The target is diguanylate cyclase.

Target sequence: MTELAFKDHLRLMATYNSVMNARLIAVLTPLSDEALLESRGAFFGSALGTLNHLVVADLMWLNRFRPQPYGQVLMALDALPKPAALADLLYPTMAALTPVREELDGLILRFIDQLSDADIASPLSYKNASGVPFTKTLGLVLSHVFNHQTHHRGQVTTLLSQMGLDIGVTDLAPLVPDLTAA

Starting minibinder: SKTIAERLKSPDELYDYIAEAGKEYVAYFAENKSDDPEKASKELAAVARSLDEKIMEITYEFAQIQGLEYNIGKISRKAFAMFQGFVAKMKALL

Co-folded model of the target and the binder:
Amino acid sequence: MTELAFKDHLRLMATYNSVMNARLIAVLTPLSDEALLESRGAFFGSALGTLNHLVVADLMWLNRFRPQPYGQVLMALDALPKPAALADLLYPTMAALTPVREELDGLILRFIDQLSDADIASPLSYKNASGVPFTKTLGLVLSHVFNHQTHHRGQVTTLLSQMGLDIGVTDLAPLVPDLTAA
Amino acid sequence: SKTIAERLKSPDELYDYIAEAGKEYVAYFAENKSDDPEKASKELAAVARSLDEKIMEITYEFAQIQGLEYNIGKISRKAFAMFQGFVAKMKALL
């Protein structure tokens, strides 16, 4: 018998996030950068604009985790740009964005794996872009990170469907282990 | 009694397994599809969904067992590209 911990859920969501981002990359890579930057009325305009926002948001949150006692693995962020605004177009081509998205997904998994249960339950103190302070449970902030990813990824998949493109099954359930396989 | 994922020792073996599974699914669709194009299209979607779920499950389990979870994105990208190829083959039968 294996007891379910909150870390198991966070790890599942990080894995799902990585798998779905890989599928988006596979579908978007054959399209021209011009097509990917074309505004289609989405909240962040275009497919590539929305993917850049996901990278920006990840960088913002990971940089807030980095100073914490559990943040040592996040030293890898020193090699990445620091966004100035939520809508920054840090990577204006799919070719430039792809390796960064893949690196961030791997880094997020490594970050979660080295957290203890006590770390996940611990308070995270940070300031938002306006300098307003907050203190929130790290595990629930991580839940927000993955929820945010899924929300905006849904915006991109809607654009893809309108273009006649398909990223396959987006359900989480296939990644949930089947307990009858033994 | 090892699971299929436990028997796969490298990413190349995973991709070989996916290739064989995909061939089986394409063959099943070819043999069983309806003559009516609208019904065949729905049947294709169901077969593709089943193959997609199978590929996701085996890829994830393989990565966990082999300690390759940090590379799940790259492995999944190739596995998904293979899946797209099998969907294209089934669409060509419509």

Nothing here is measured in a lab: every structure and outcome is a computed prediction.

The first candidate pairs Gly73→Tyr with Ser76→Pro in the binder's third helix. Gly73's backbone hydrogen-bonds to target Ser18, and Ser76 rests against target Val19. The pair is predicted to weaken binding greatly. No reliable bound arrangement emerges. Tyrosine may crowd the interface and proline may distort the helix, but their effects cannot be separated.

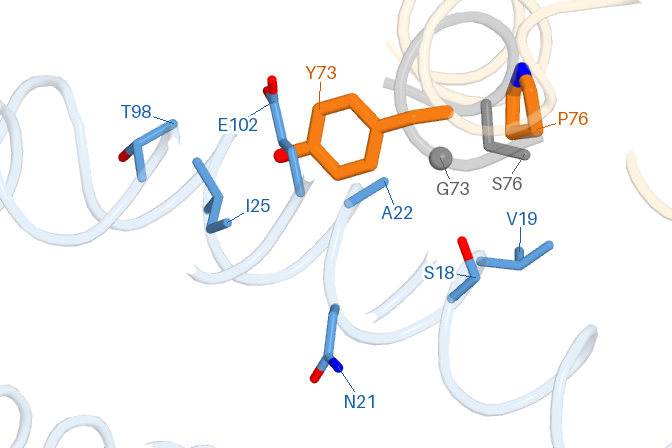
Gly73→Tyr and Ser76→Pro near target Ser18, Val19 and Ala22, with old side chains gray, new ones orange and target residues blue. Here and below, any dashes link polar atoms that lie close in one sampled model; the text follows the consensus of the predictions, so the two can differ.

Arg77→Ile replaces a third-helix residue that touches target Ile25 and forms a salt bridge with target Glu102. Predicted affinity decreases relative to the start. Isoleucine reaches only target Ala22, and binder Lys74 also loses contact with Glu102, suggesting that arginine's length and charge matter.

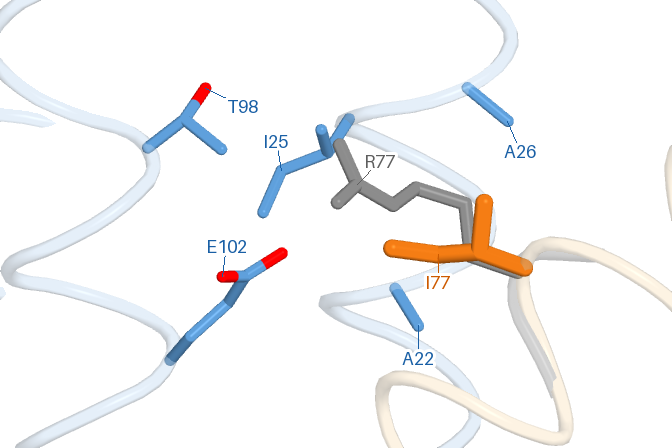
Arg77→Ile near target Ala22, Ile25 and Glu102.

Glu69→Leu alters a binder loop residue that pairs with target Arg11 but lies near the like-charged target Asp113. With this mutation, the target is expected to find the binder a far looser partner. The binder cannot be placed confidently, so no new contacts are available to explain why.

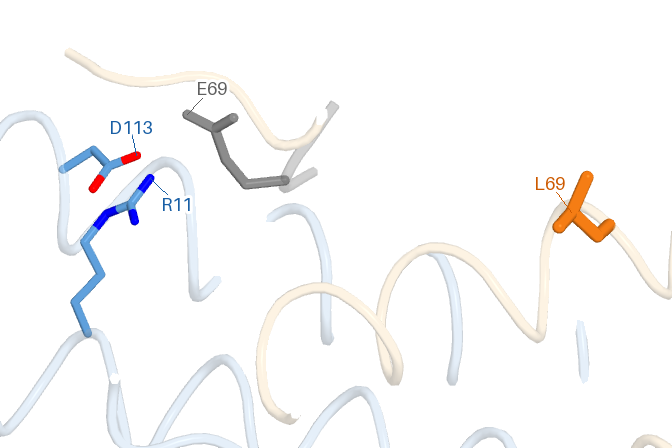
Glu69→Leu, laid onto the earlier design's pose, near target Arg11 and Asp113.

Ile72→Leu reshapes a third-helix side chain that only grazes target Ser18, Val19 and Leu109. My reading of the prediction is that it strengthens binding, and it is carried forward. Leucine settles against Val19, although binder Lys74 eases away from target Glu102. Branching farther from the backbone probably suits this hydrophobic patch.

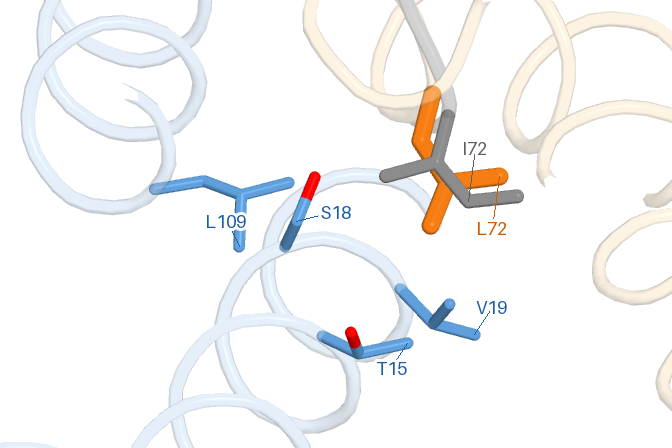
Ile72→Leu among target Thr15, Ser18, Val19 and Leu109.

Lys74→Asn changes the third-helix lysine that now just brushes target Glu102. Against the best design so far, computed affinity decreases. Asparagine makes similarly marginal contact, leaving the loss unexplained.

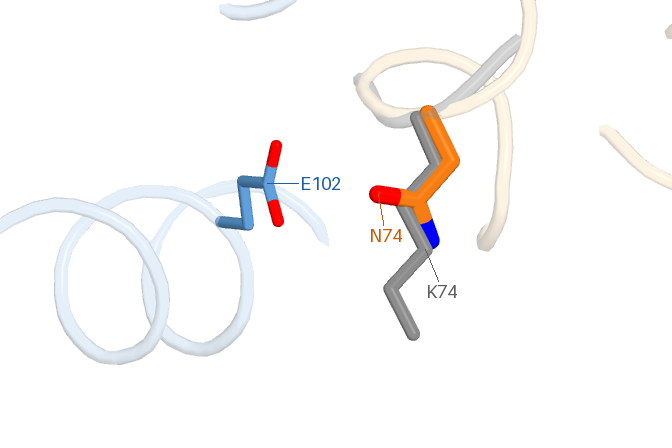
Lys74→Asn beside target Glu102.

The next candidate combines Met56→Phe in the second helix with Tyr70→Trp in the loop. Met56 touches target Met20, Val169, Pro174 and Leu175, while Tyr70 meets target Leu109, Arg110 and Asp113. Built in together, they make a looser predicted partner. Phenylalanine adds target Val19, and tryptophan keeps a hydrogen bond to Asp113 but loses the packing there. Either larger side chain could be disturbing the fit.

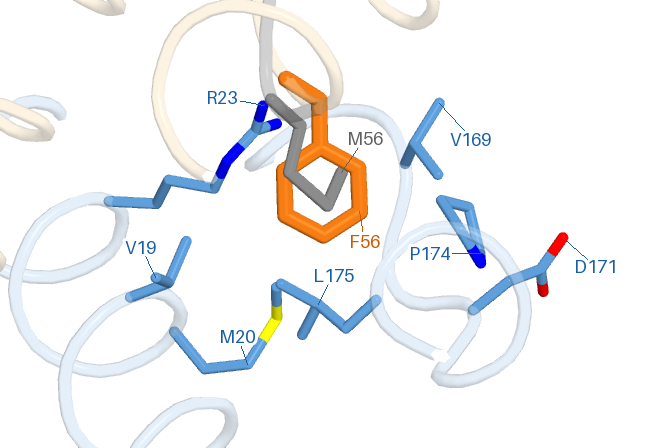
Met56→Phe among target Val19, Met20, Val169, Pro174 and Leu175.

Tyr60→Val shrinks a second-helix residue lying against target Thr15 and Leu175. The prediction is that binding strengthens, so Val60 joins Leu72. Valine keeps both contacts, while binder Leu68 gains target Leu109, binder Leu72 gains target Thr15, and binder Asn71 hydrogen-bonds to target Glu102's backbone. The smaller residue may let the binder reseat, outweighing losses that include binder Glu69's salt bridge.

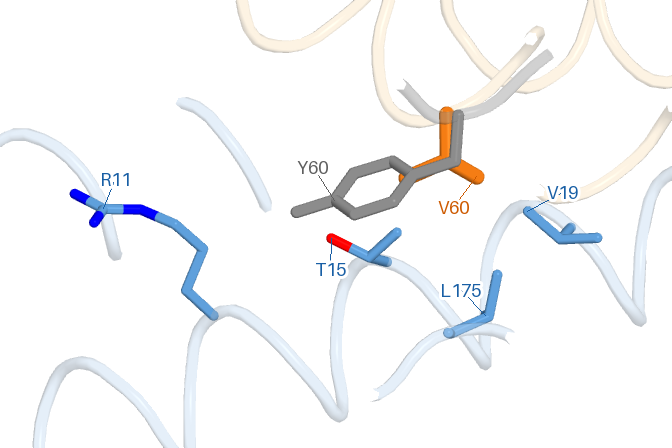
Tyr60→Val near target Thr15 and Leu175.

Lys74→Ser shortens a side chain that, in the best design so far, again leans on target Glu102. Modelled affinity is roughly maintained, and lysine stays. Serine scarcely reaches Glu102, while binder Arg77 gains target Ala26, so the lysine contact seems dispensable here.

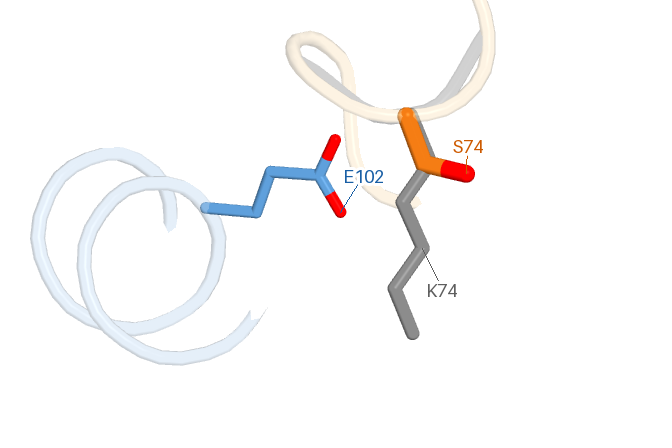
Lys74→Ser beside target Glu102.

Arg49→Val and Arg77→His remove two charges. Second-helix Arg49 touches target Val169 and pairs with target Asp171, while Arg77 holds target Ile25 and Glu102. The target is predicted to find this candidate a much looser partner. Valine retains Val169 and histidine touches target Ile25 and Ala26, but both salt bridges vanish and the binder's loop contacts rearrange. The lost charge pairs plausibly contribute, in unknown shares.

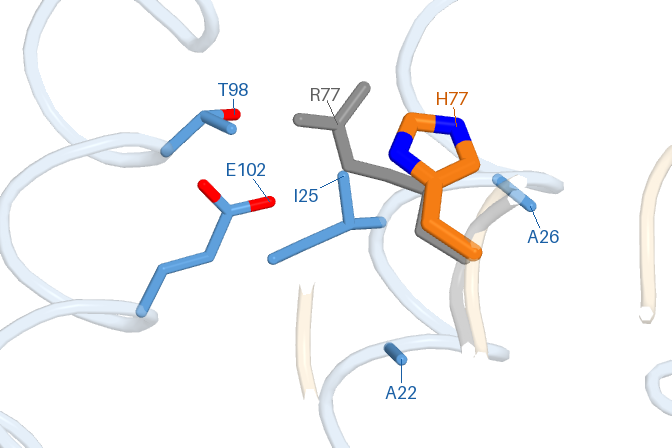
Arg77→His near target Ile25, Ala26 and Glu102.

Arg77→Ser comes with Phe80→Tyr, changing that same arginine and a third-helix ring nestled among target Arg23, Ala26, Val27, Ile167 and Gly168. Going by the prediction, binding weakens. Serine touches only target Ala22. Tyrosine hydrogen-bonds to the backbones of Ile167 and Gly168 but gives up Ala26 and Val27. The new bonds apparently cannot repay the lost packing and salt bridge.

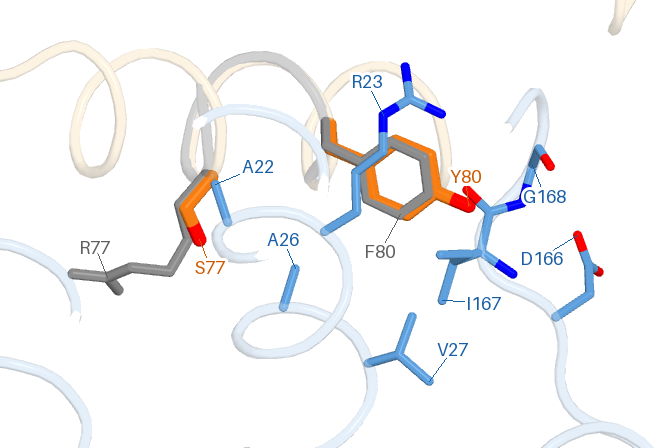
Phe80→Tyr and Arg77→Ser near target Ala22, Arg23, Ile167 and Gly168.

Glu57→Arg and Ala81→Ile involve both interface helices: Glu57 touches target Pro174, whereas Ala81 has no consistent partner. Predicted affinity increases over the best design so far, and both are kept. Arginine retains Pro174, and isoleucine reaches target Ala26. Added hydrophobic contact may help, as may the charge reversal, but neither is tested alone.

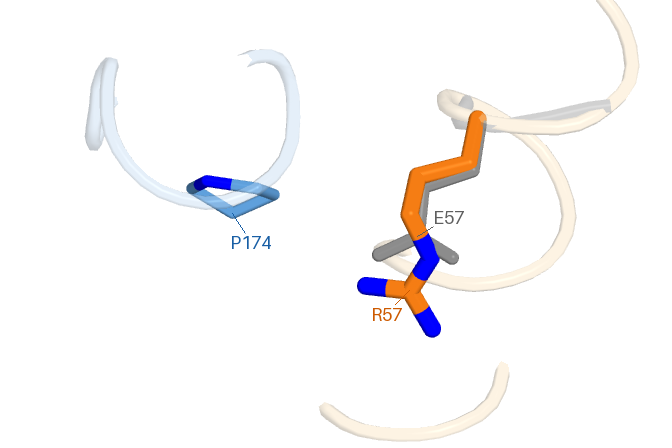
Glu57→Arg beside target Pro174.

Met56→Trp enlarges a residue now seated against target Val19, Val169 and Leu175. If it is built in, the target is expected to find a looser partner. Tryptophan keeps those neighbours and adds target Tyr16, Met20, Asp171 and Pro174. Touching more need not mean fitting better, and flexible methionine probably adapts to this site more easily.

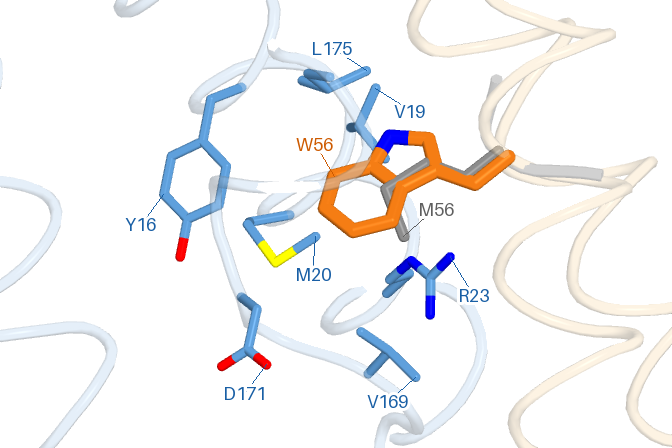
Met56→Trp among target Tyr16, Val19, Met20, Val169 and Leu175.

Leu72→Ser puts a small polar group where leucine contacts target Thr15, Ser18, Val19 and Leu109. I read the prediction as weaker binding. Serine merely skims Ser18, and binder Leu68, Asn71 and Gly73 lose contacts too. Leucine therefore seems to anchor this whole stretch.

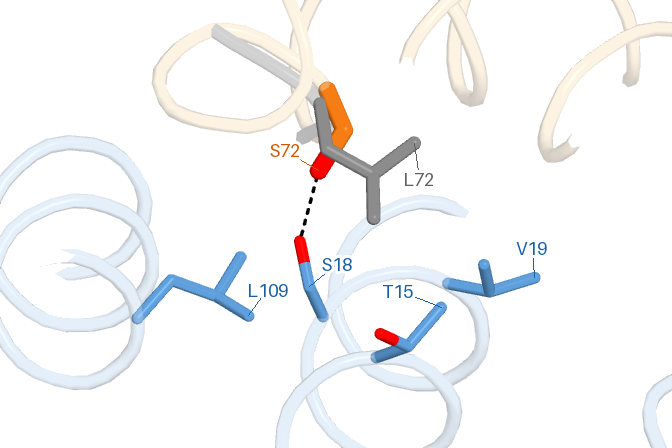
Leu72→Ser among target Thr15, Ser18, Val19 and Leu109.

Asp52→Leu accompanies Ile81→Val. Second-helix Asp52 forms a salt bridge with target Arg23 and hydrogen-bonds to target Val169's backbone, while Ile81 touches target Ala26. Computed affinity falls below that of the best design so far. Leucine lies against target Arg23 and Gly168 without either polar bond, and valine hardly reaches Ala26. Either loss could be responsible.

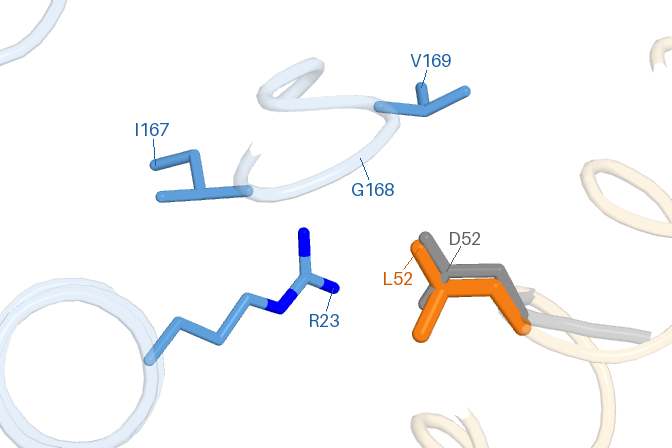
Asp52→Leu near target Arg23, Gly168 and Val169.

Met56→Tyr and Phe80→Arg replace the methionine on target Val19, Val169 and Leu175 and the ring beside target Arg23, Ala26 and Val27. Together they yield a looser modelled partner. Tyrosine hydrogen-bonds to the backbone of target Asp171, and arginine to those of target Asp166 and Ile167. However, arginine loses Val27 and brings positive charge near Arg23. Repulsion, ring bulk or both may outweigh the new bonds.

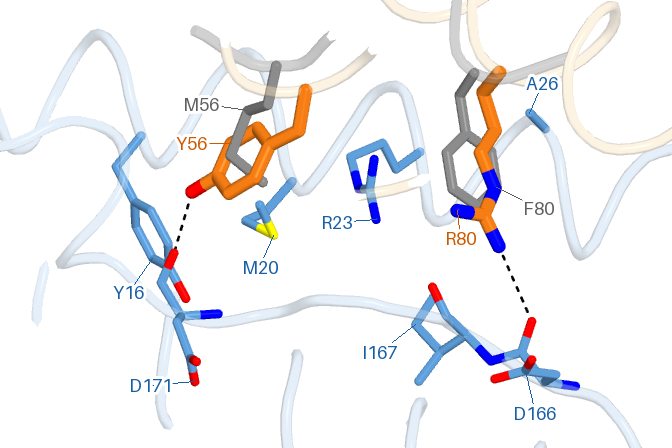
Met56→Tyr and Phe80→Arg near target Met20, Arg23, Asp166, Ile167 and Asp171.

The best design overall carries Tyr60→Val, Ile72→Leu, Glu57→Arg and Ala81→Ile. It has a confidently modelled interface and is predicted to bind far better than the start.

Final sequence: SKTIAERLKSPDELYDYIAEAGKEYVAYFAENKSDDPEKASKELAAVARSLDEKIMRITVEFAQIQGLEYNLGKISRKAFIMFQGFVAKMKALL

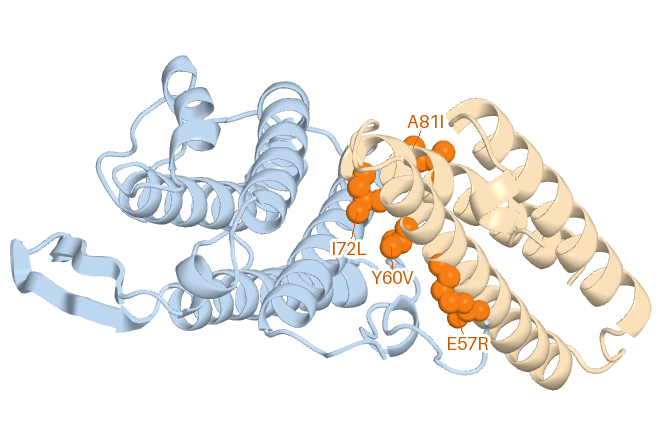
The final complex, with the target pale blue, the binder pale orange and side chains that differ from the start as orange spheres.

For this target, the predictions favor well-fitted hydrophobic side chains on two binder helices: leucine at 72 against the target's Val19 patch, compact valine at 60, flexible methionine at 56 and phenylalanine at 80. They also favor two charged anchors, binder Asp52 facing target Arg23 and binder Arg77 facing target Glu102. Binder Arg57 and Ile81 are favored as a pair, and the evidence for positions 52 and 80 likewise comes from combined mutations.

On the binder, the predictions argue against aromatic rings at 56, serine at 72, shorter replacements for Arg77, leucine at 69, asparagine at 74, and tyrosine at 73 combined with proline at 76. They tend to favor preserving snug packing and the two charged anchors over trading them for extra hydrogen bonds.